The binder covered a largely helical surface of D-aminoacyl-tRNA deacylase from a Marinimicrobia bacterium, where a hydrophobic patch is bordered by acidic and basic side chains. All structures and binding effects here were predicted, and experiments might show otherwise.

Target sequence: MKALIQRVDFADVKVDNKSVASIKLGLLIFIGIYSDDTIDDIDKIYNKIINLRIFDCSDKKNNWSILDIKGDILLVSQFTLCASTKKGNRPSFINAMEPVNAKIFFNLLFDKLSKNNIKVFKGKFGKDMIVNINNVGPMTIQIDTKE

Starting 94-residue minibinder: GRPASAGATVRIEVKVSNPPSDDARRRVRELVERYRELFNDQLRRHRASGKLKRGKRLRFLFEFLSAMRRELRELLEEMGASNADLYVYAEFHD

Predicted structure:
């Protein structure tokens, strides 16, 4: 399972020119779910997300987690993170989990994150979305549970 | 002990009181079936690997049921049935 995490002071998701989710200070997270992912990969990605220390405090950079700052999370499904480009320039998504099961895995992660004392929002799984991202820093971290 | 029940499948029943339509009942059953099938697939994969202990299995069941309940509430709200009650029952079945 792969997460692409961006530190933001604003992010939003639009479907058909309507905002369906919006956050201020927090994390915009794209999630890619592989066909061989299991419920253990959900545990791993969850623990990495909530413990990632990329927010500044007083006089120290990258010292606080999303929970420490009580920031927001906007979770967006992105199967294209499962892309393989090793064989030519056209990406292959053969390793991505099929959509019905991927949606359930996505919702499992969403629900788990939502049980913390922070606000968690999600995009519309499987829809074409416009994702507006104001990345601050910039700060972008990739986590892959298979590495 | 419980070795046979440790390799068992899960049975999930969901009852919706005051559903707005037969279509709502059908869509609820379909969603519950998808969650049940995926959870049982995960049990089979982990039993074959020997990695799923009893306590962890119960935690994963609770997590599946929690996510399923949330998605069912979203579905019912979309269908104008936000006041419908959901009753969820689950047991390991061998």

The binder's first helix laid Tyr35, Leu38 and Gln42 against a patch formed by target Ile39, Ile104, Phe105 and Leu108. Its second helix added Phe60, Phe64 and Ala67, along with charged residues that paired with the rim. Each mutant was made from the best design so far and compared with it.

F60I+H93L was computed to be favorable. Binder Ile60 packed on target Ile39 as the phenylalanine had, while loop position 93 made no steady target contact with either side chain. The contacts did not explain the gain, and both replacements were carried forward.

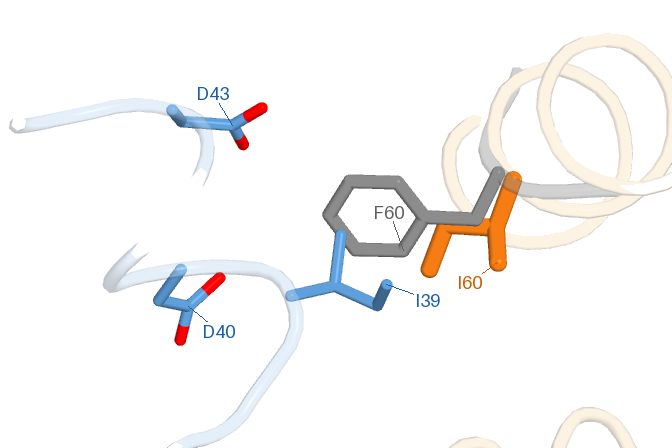
F60I near target Ile39, Asp40 and Asp43, with the old side chain in gray, the new one in orange and target residues in blue. In every panel, a dashed line is a polar contact in that particular model; the text follows the consensus of the predictions, so the two can differ.

With Y35W+R45M+R59L+F64G, computed binding fell sharply, and no reliable pose emerged. Binder Phe64 had packed on target Ile39 and Leu108, and Arg59 had formed a salt bridge with target Asp43. Glycine probably left a hydrophobic cavity and weakened the helix, although the other replacements may have contributed.

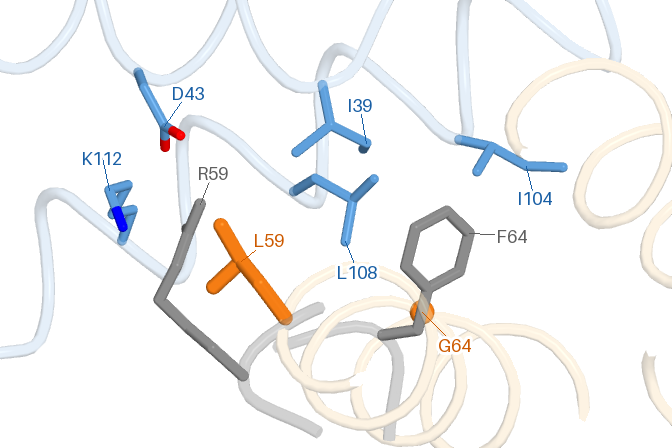
R59L and F64G with target Ile39, Asp43, Ile104, Leu108 and Lys112.

Y35K+E63R+E71L+E74V was computed to be highly unfavorable, leaving the binder's placement uncertain. The three glutamates had paired with target Lys112, Lys103 and Lys122, respectively. Removing their negative charges, while putting lysine where tyrosine had covered target Ile104, plausibly spoiled both rim and core.

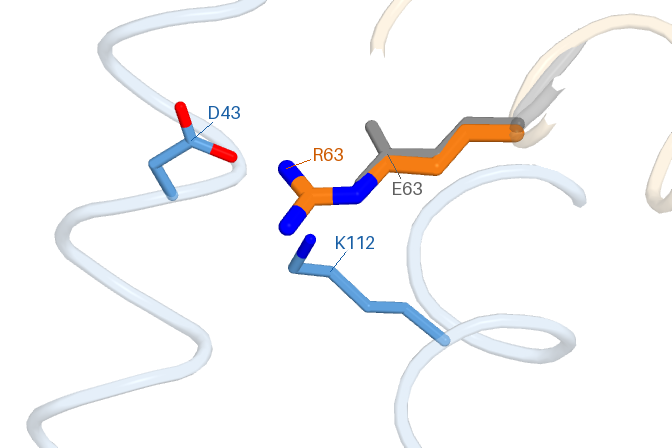
E63R, overlaid on the earlier pose, with target Asp43 and Lys112.

Computed binding also dropped steeply for L38H+H46Q+R70W+E74W, which could not be positioned with confidence. Binder Leu38 had rested on target Asn101, Ile104 and Phe105, a mostly nonpolar site likely to suit histidine poorly. Neither tryptophan could replace the salt bridges to target Asp111 and Lys122.

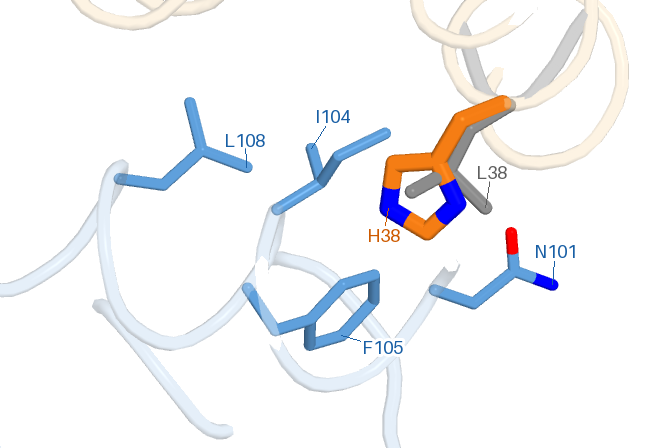
L38H, overlaid on the earlier pose, with target Asn101, Ile104, Phe105 and Leu108.

R34N+Q42M+E63M+A67E lowered computed binding greatly. Binder Met42 still packed on target Thr38 and Phe105 but lacked glutamine's hydrogen bond to the target Ile39 backbone. Binder Glu67 brought a like charge close to target Asp111, and Met63 traded a salt bridge for hydrophobic packing. These costs apparently outweighed the new hydrogen bonds from binder Asn34 and Glu67 to target Asn101 and Asn107.

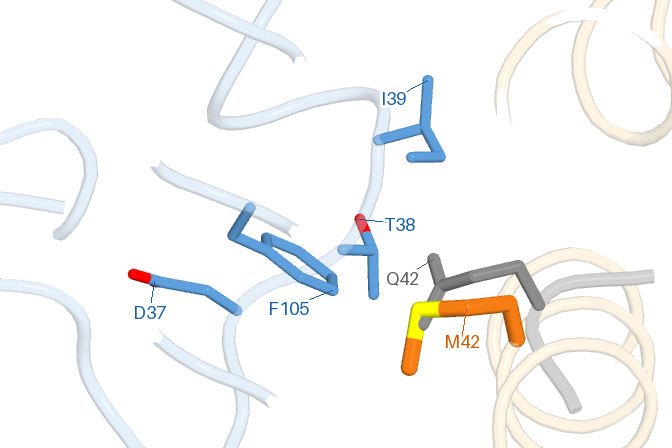
Q42M with target Asp37, Thr38, Ile39 and Phe105.

For E63K+F64I, the computed effect was strongly unfavorable, with no dependable pose. Binder Glu63 had sat between target Asp43 and Lys112, so reversing its charge would relieve one repulsion but create another. The shorter, branched Ile64 may also have failed to span target Ile39 and Leu108.

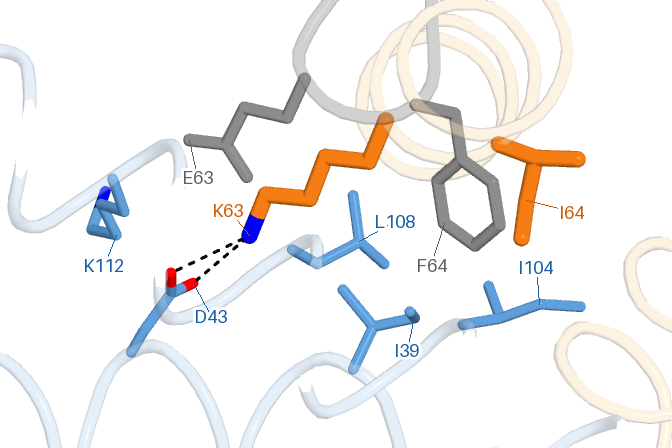
E63K and F64I with target Ile39, Asp43, Ile104, Leu108 and Lys112.

H46Y+S66G left computed binding essentially unchanged and was not kept. Binder Tyr46 retained a hydrogen bond to target Asp40 and added bonds to the nearby target backbone. Gly66 gave up serine's hydrogen bonds to target Asp111 and Lys115, while the backbone of binder Ala67 gained one to Asp111. The changes may have been minor or may have offset each other.

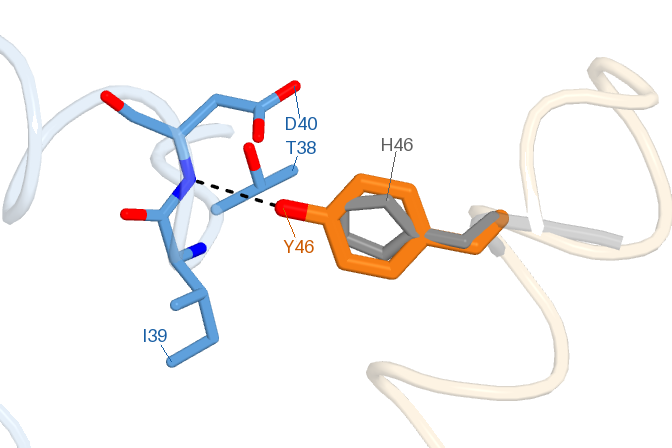
H46Y with target Thr38, Ile39 and Asp40.

Computed binding went far down with E63Q+F64V+A67F+E71K, and the model found no convincing arrangement. Binder Ala67 had fitted against target Leu108 and Asp111, where a phenyl ring would probably be crowded. The mutant also shrank the hydrophobic side chain at position 64 and put a positive charge where Glu71 had paired with target Lys103.

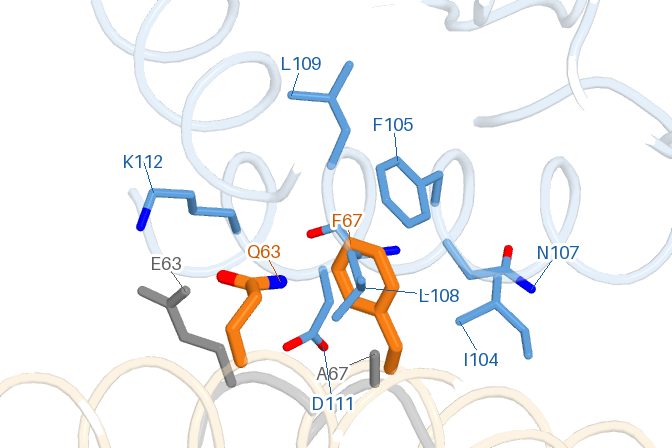
A67F and E63Q, overlaid on the earlier pose, near target Ile104, Asn107, Leu108, Asp111 and Lys112.

K51R+E63K+R70P+E71P was likewise computed to be very unfavorable and yielded no trustworthy pose. Adjacent prolines probably disrupted the binder's second helix. The side chains that had formed salt bridges with target Lys112, Asp111 and Lys103 were also gone.

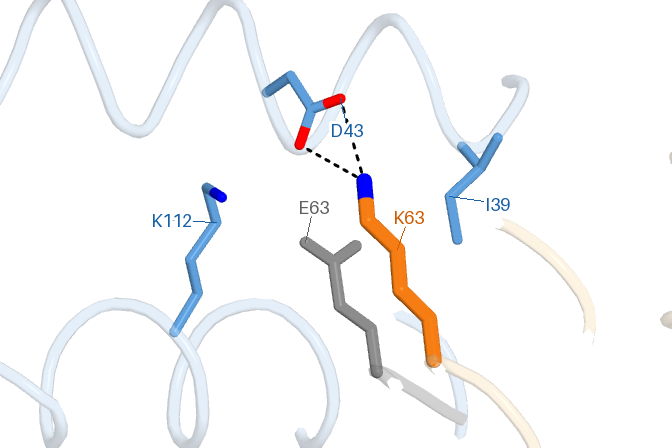
E63K with target Ile39, Asp43 and Lys112.

A large fall in computed binding followed Q42R+K51Y+I60G+E63N. The pose shifted, and binder Arg42 paired with target Asp40 and Asp43, while binder Lys56 and Arg59 lost their bridges to those residues. Gly60 no longer packed on target Ile39, and glutamine's hydrogen bond to that residue's backbone disappeared. The new charge pairs thus seemed to replace existing ones at the expense of the core.

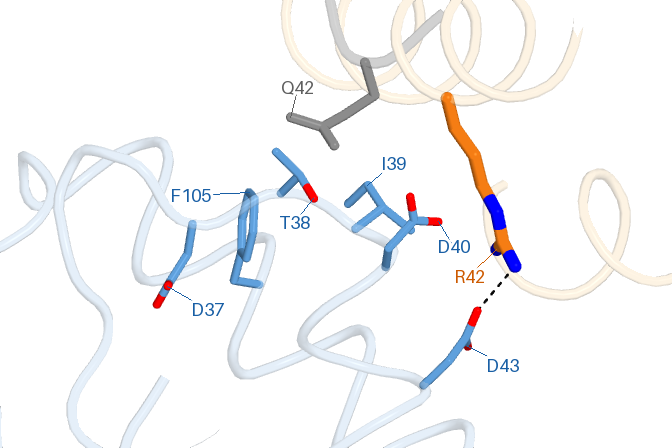
Q42R with target Asp37, Thr38, Ile39, Asp40, Asp43 and Phe105.

R34K+E63P was computed to be severely unfavorable, and its pose was unresolved. Lysine was a conservative substitute for binder Arg34, which had lain on target Val100. Proline was the likelier cause, since it would distort the helix beside binder Phe64 as well as remove the bridge to target Lys112.

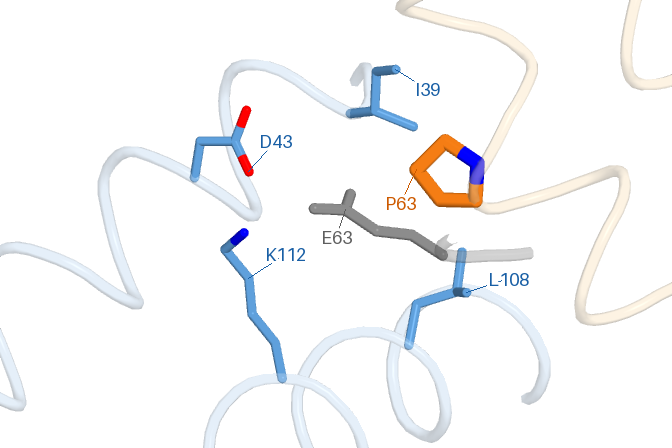
E63P with target Ile39, Asp43, Leu108 and Lys112.

L38K+E74Q sent computed binding steeply down, again without a credible pose. Binder Lys38 would bring a charge against target Ile104 and Phe105, and neutral Gln74 could not keep the salt bridge to target Lys122. Both positions had also changed together in L38H+H46Q+R70W+E74W, so their effects could not be separated.

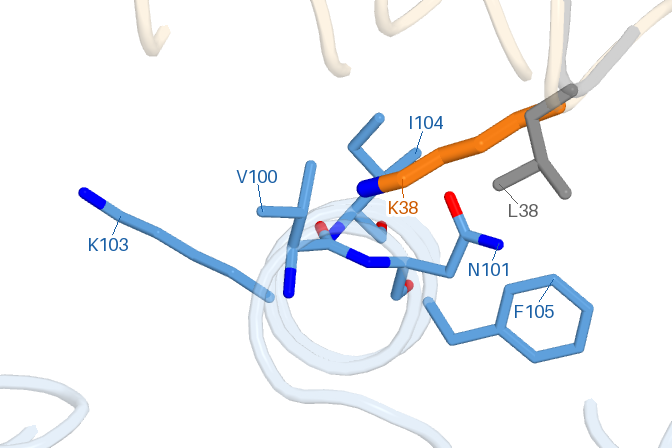
L38K, overlaid on the earlier pose, with target Val100, Asn101, Lys103, Ile104 and Phe105.

The computed effect of Y35W+S66N was very unfavorable. Binder Trp35 reached target Leu108 in addition to Ile104, whereas Asn66 only grazed target Asp111 and Lys115. Because glycine had lost the same serine hydrogen bonds with no net penalty, added bulk at either position was a possible cause, but the contacts did not settle this.

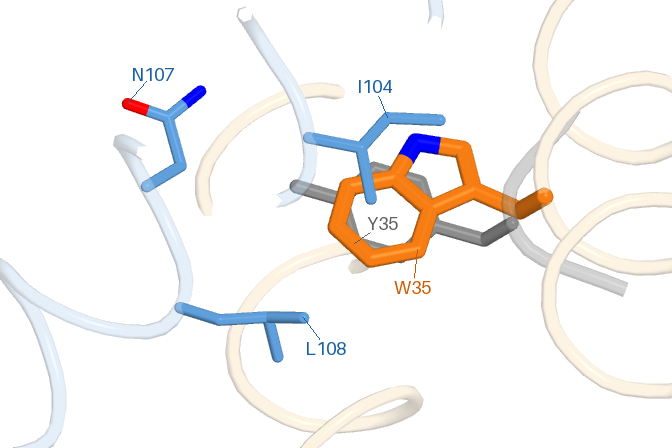
Y35W with target Ile104, Asn107 and Leu108.

With H46N+E63A, computed binding stayed about level, and the mutant was set aside. Binder Asn46 and Ala63 made only faint contact. The hydrogen bond to target Asp40 and the bridges to target Lys112 and, from binder Arg59, Asp43 were lost, but so were the like-charge approaches of positions 59 and 63. Attraction and repulsion may have roughly canceled here, suggesting that losing Glu63 did not by itself explain the earlier declines.

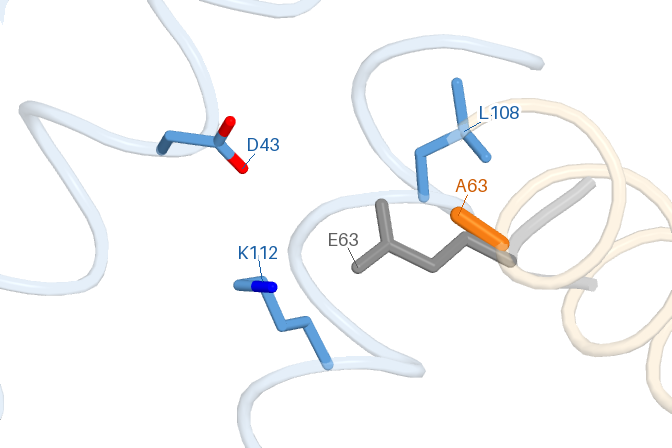
E63A with target Asp43, Leu108 and Lys112.

R59Q+S66I+A67L+R70T reduced computed binding by a wide margin. Binder Leu67 packed on target Ile104, Asn107 and Leu108, but Ile66 and Thr70 made no steady contact, and binder Glu71 and Glu74 lost their bridges to target Lys103 and Lys122. The larger leucine may have propped the helix away from the surface just as Arg70's hold on target Phe110 and Asp111 was removed.

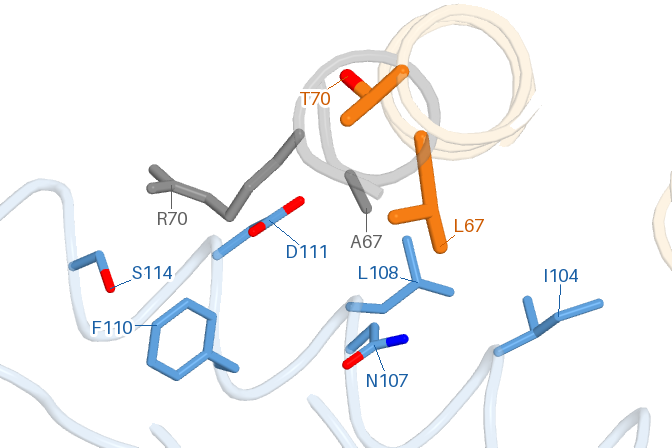
A67L and R70T with target Ile104, Asn107, Leu108, Phe110, Asp111 and Ser114.

Computed binding went up with R34H+F39L+H46Q+K56R. Binder Gln46 kept the hydrogen bond to target Asp40 and packed on target Ile39. Binder Arg56 preserved the salt bridge to Asp40, and the unchanged binder Lys51 gained one. Binder His34 still lay on target Val100, and binder Leu39 had no steady target contact. Better pairing around Asp40 was a plausible reason, though no replacement was isolated, and all four were kept.

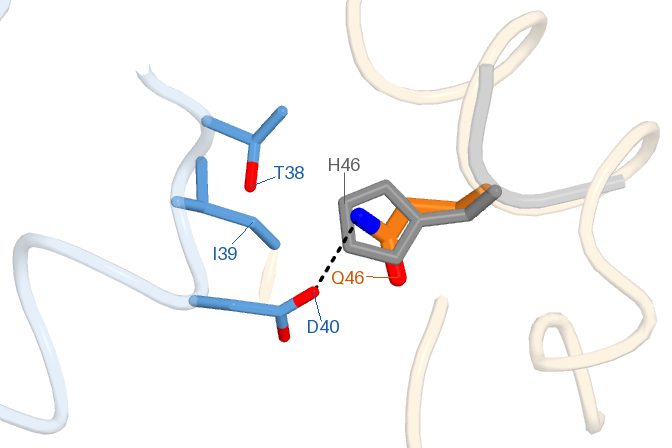
H46Q with target Thr38, Ile39 and Asp40.

This mutant was the best design overall. It carried R34H+F39L+H46Q+K56R+F60I+H93L, had a confidently modelled interface, and was predicted to bind far better than the starting design.

Final sequence: GRPASAGATVRIEVKVSNPPSDDARRRVRELVEHYRELLNDQLRRQRASGKLKRGRRLRILFEFLSAMRRELRELLEEMGASNADLYVYAEFLD

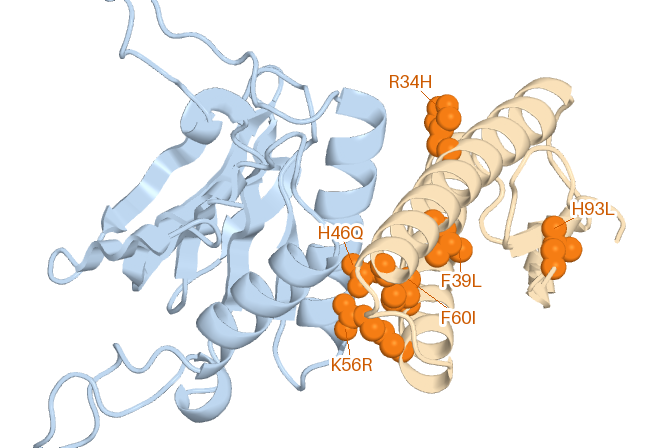
The final complex, with the target in pale blue, the binder in pale orange and side chains that differ from the start as orange spheres.

The predictions favored a binder that covered target Ile39, Ile104, Phe105 and Leu108 with closely fitted side chains: aromatic Tyr35 and Phe64, aliphatic Leu38 and Ile60, and small Ala67, with Gln42 bonding to the target backbone. Around this core, they favored complementary charge. Binder Lys51 and Arg56, aided by Gln46, met target Asp40, and binder Arg70 met target Asp111. Binder Glu71, Glu74 and Glu78 faced target Lys103, Lys122 and Lys124. Binder position 46 accepted several polar side chains, and alanine at 63 and glycine at 66 were tolerated.

Since every mutant combined replacements, the lessons for single positions remained inferences. The predictions argued against polar or charged residues at binder positions 38 and 67, a smaller side chain at 64, added bulk at 35, 66 or 67, prolines in the second helix, and loss of the charges at 70, 71 and 74.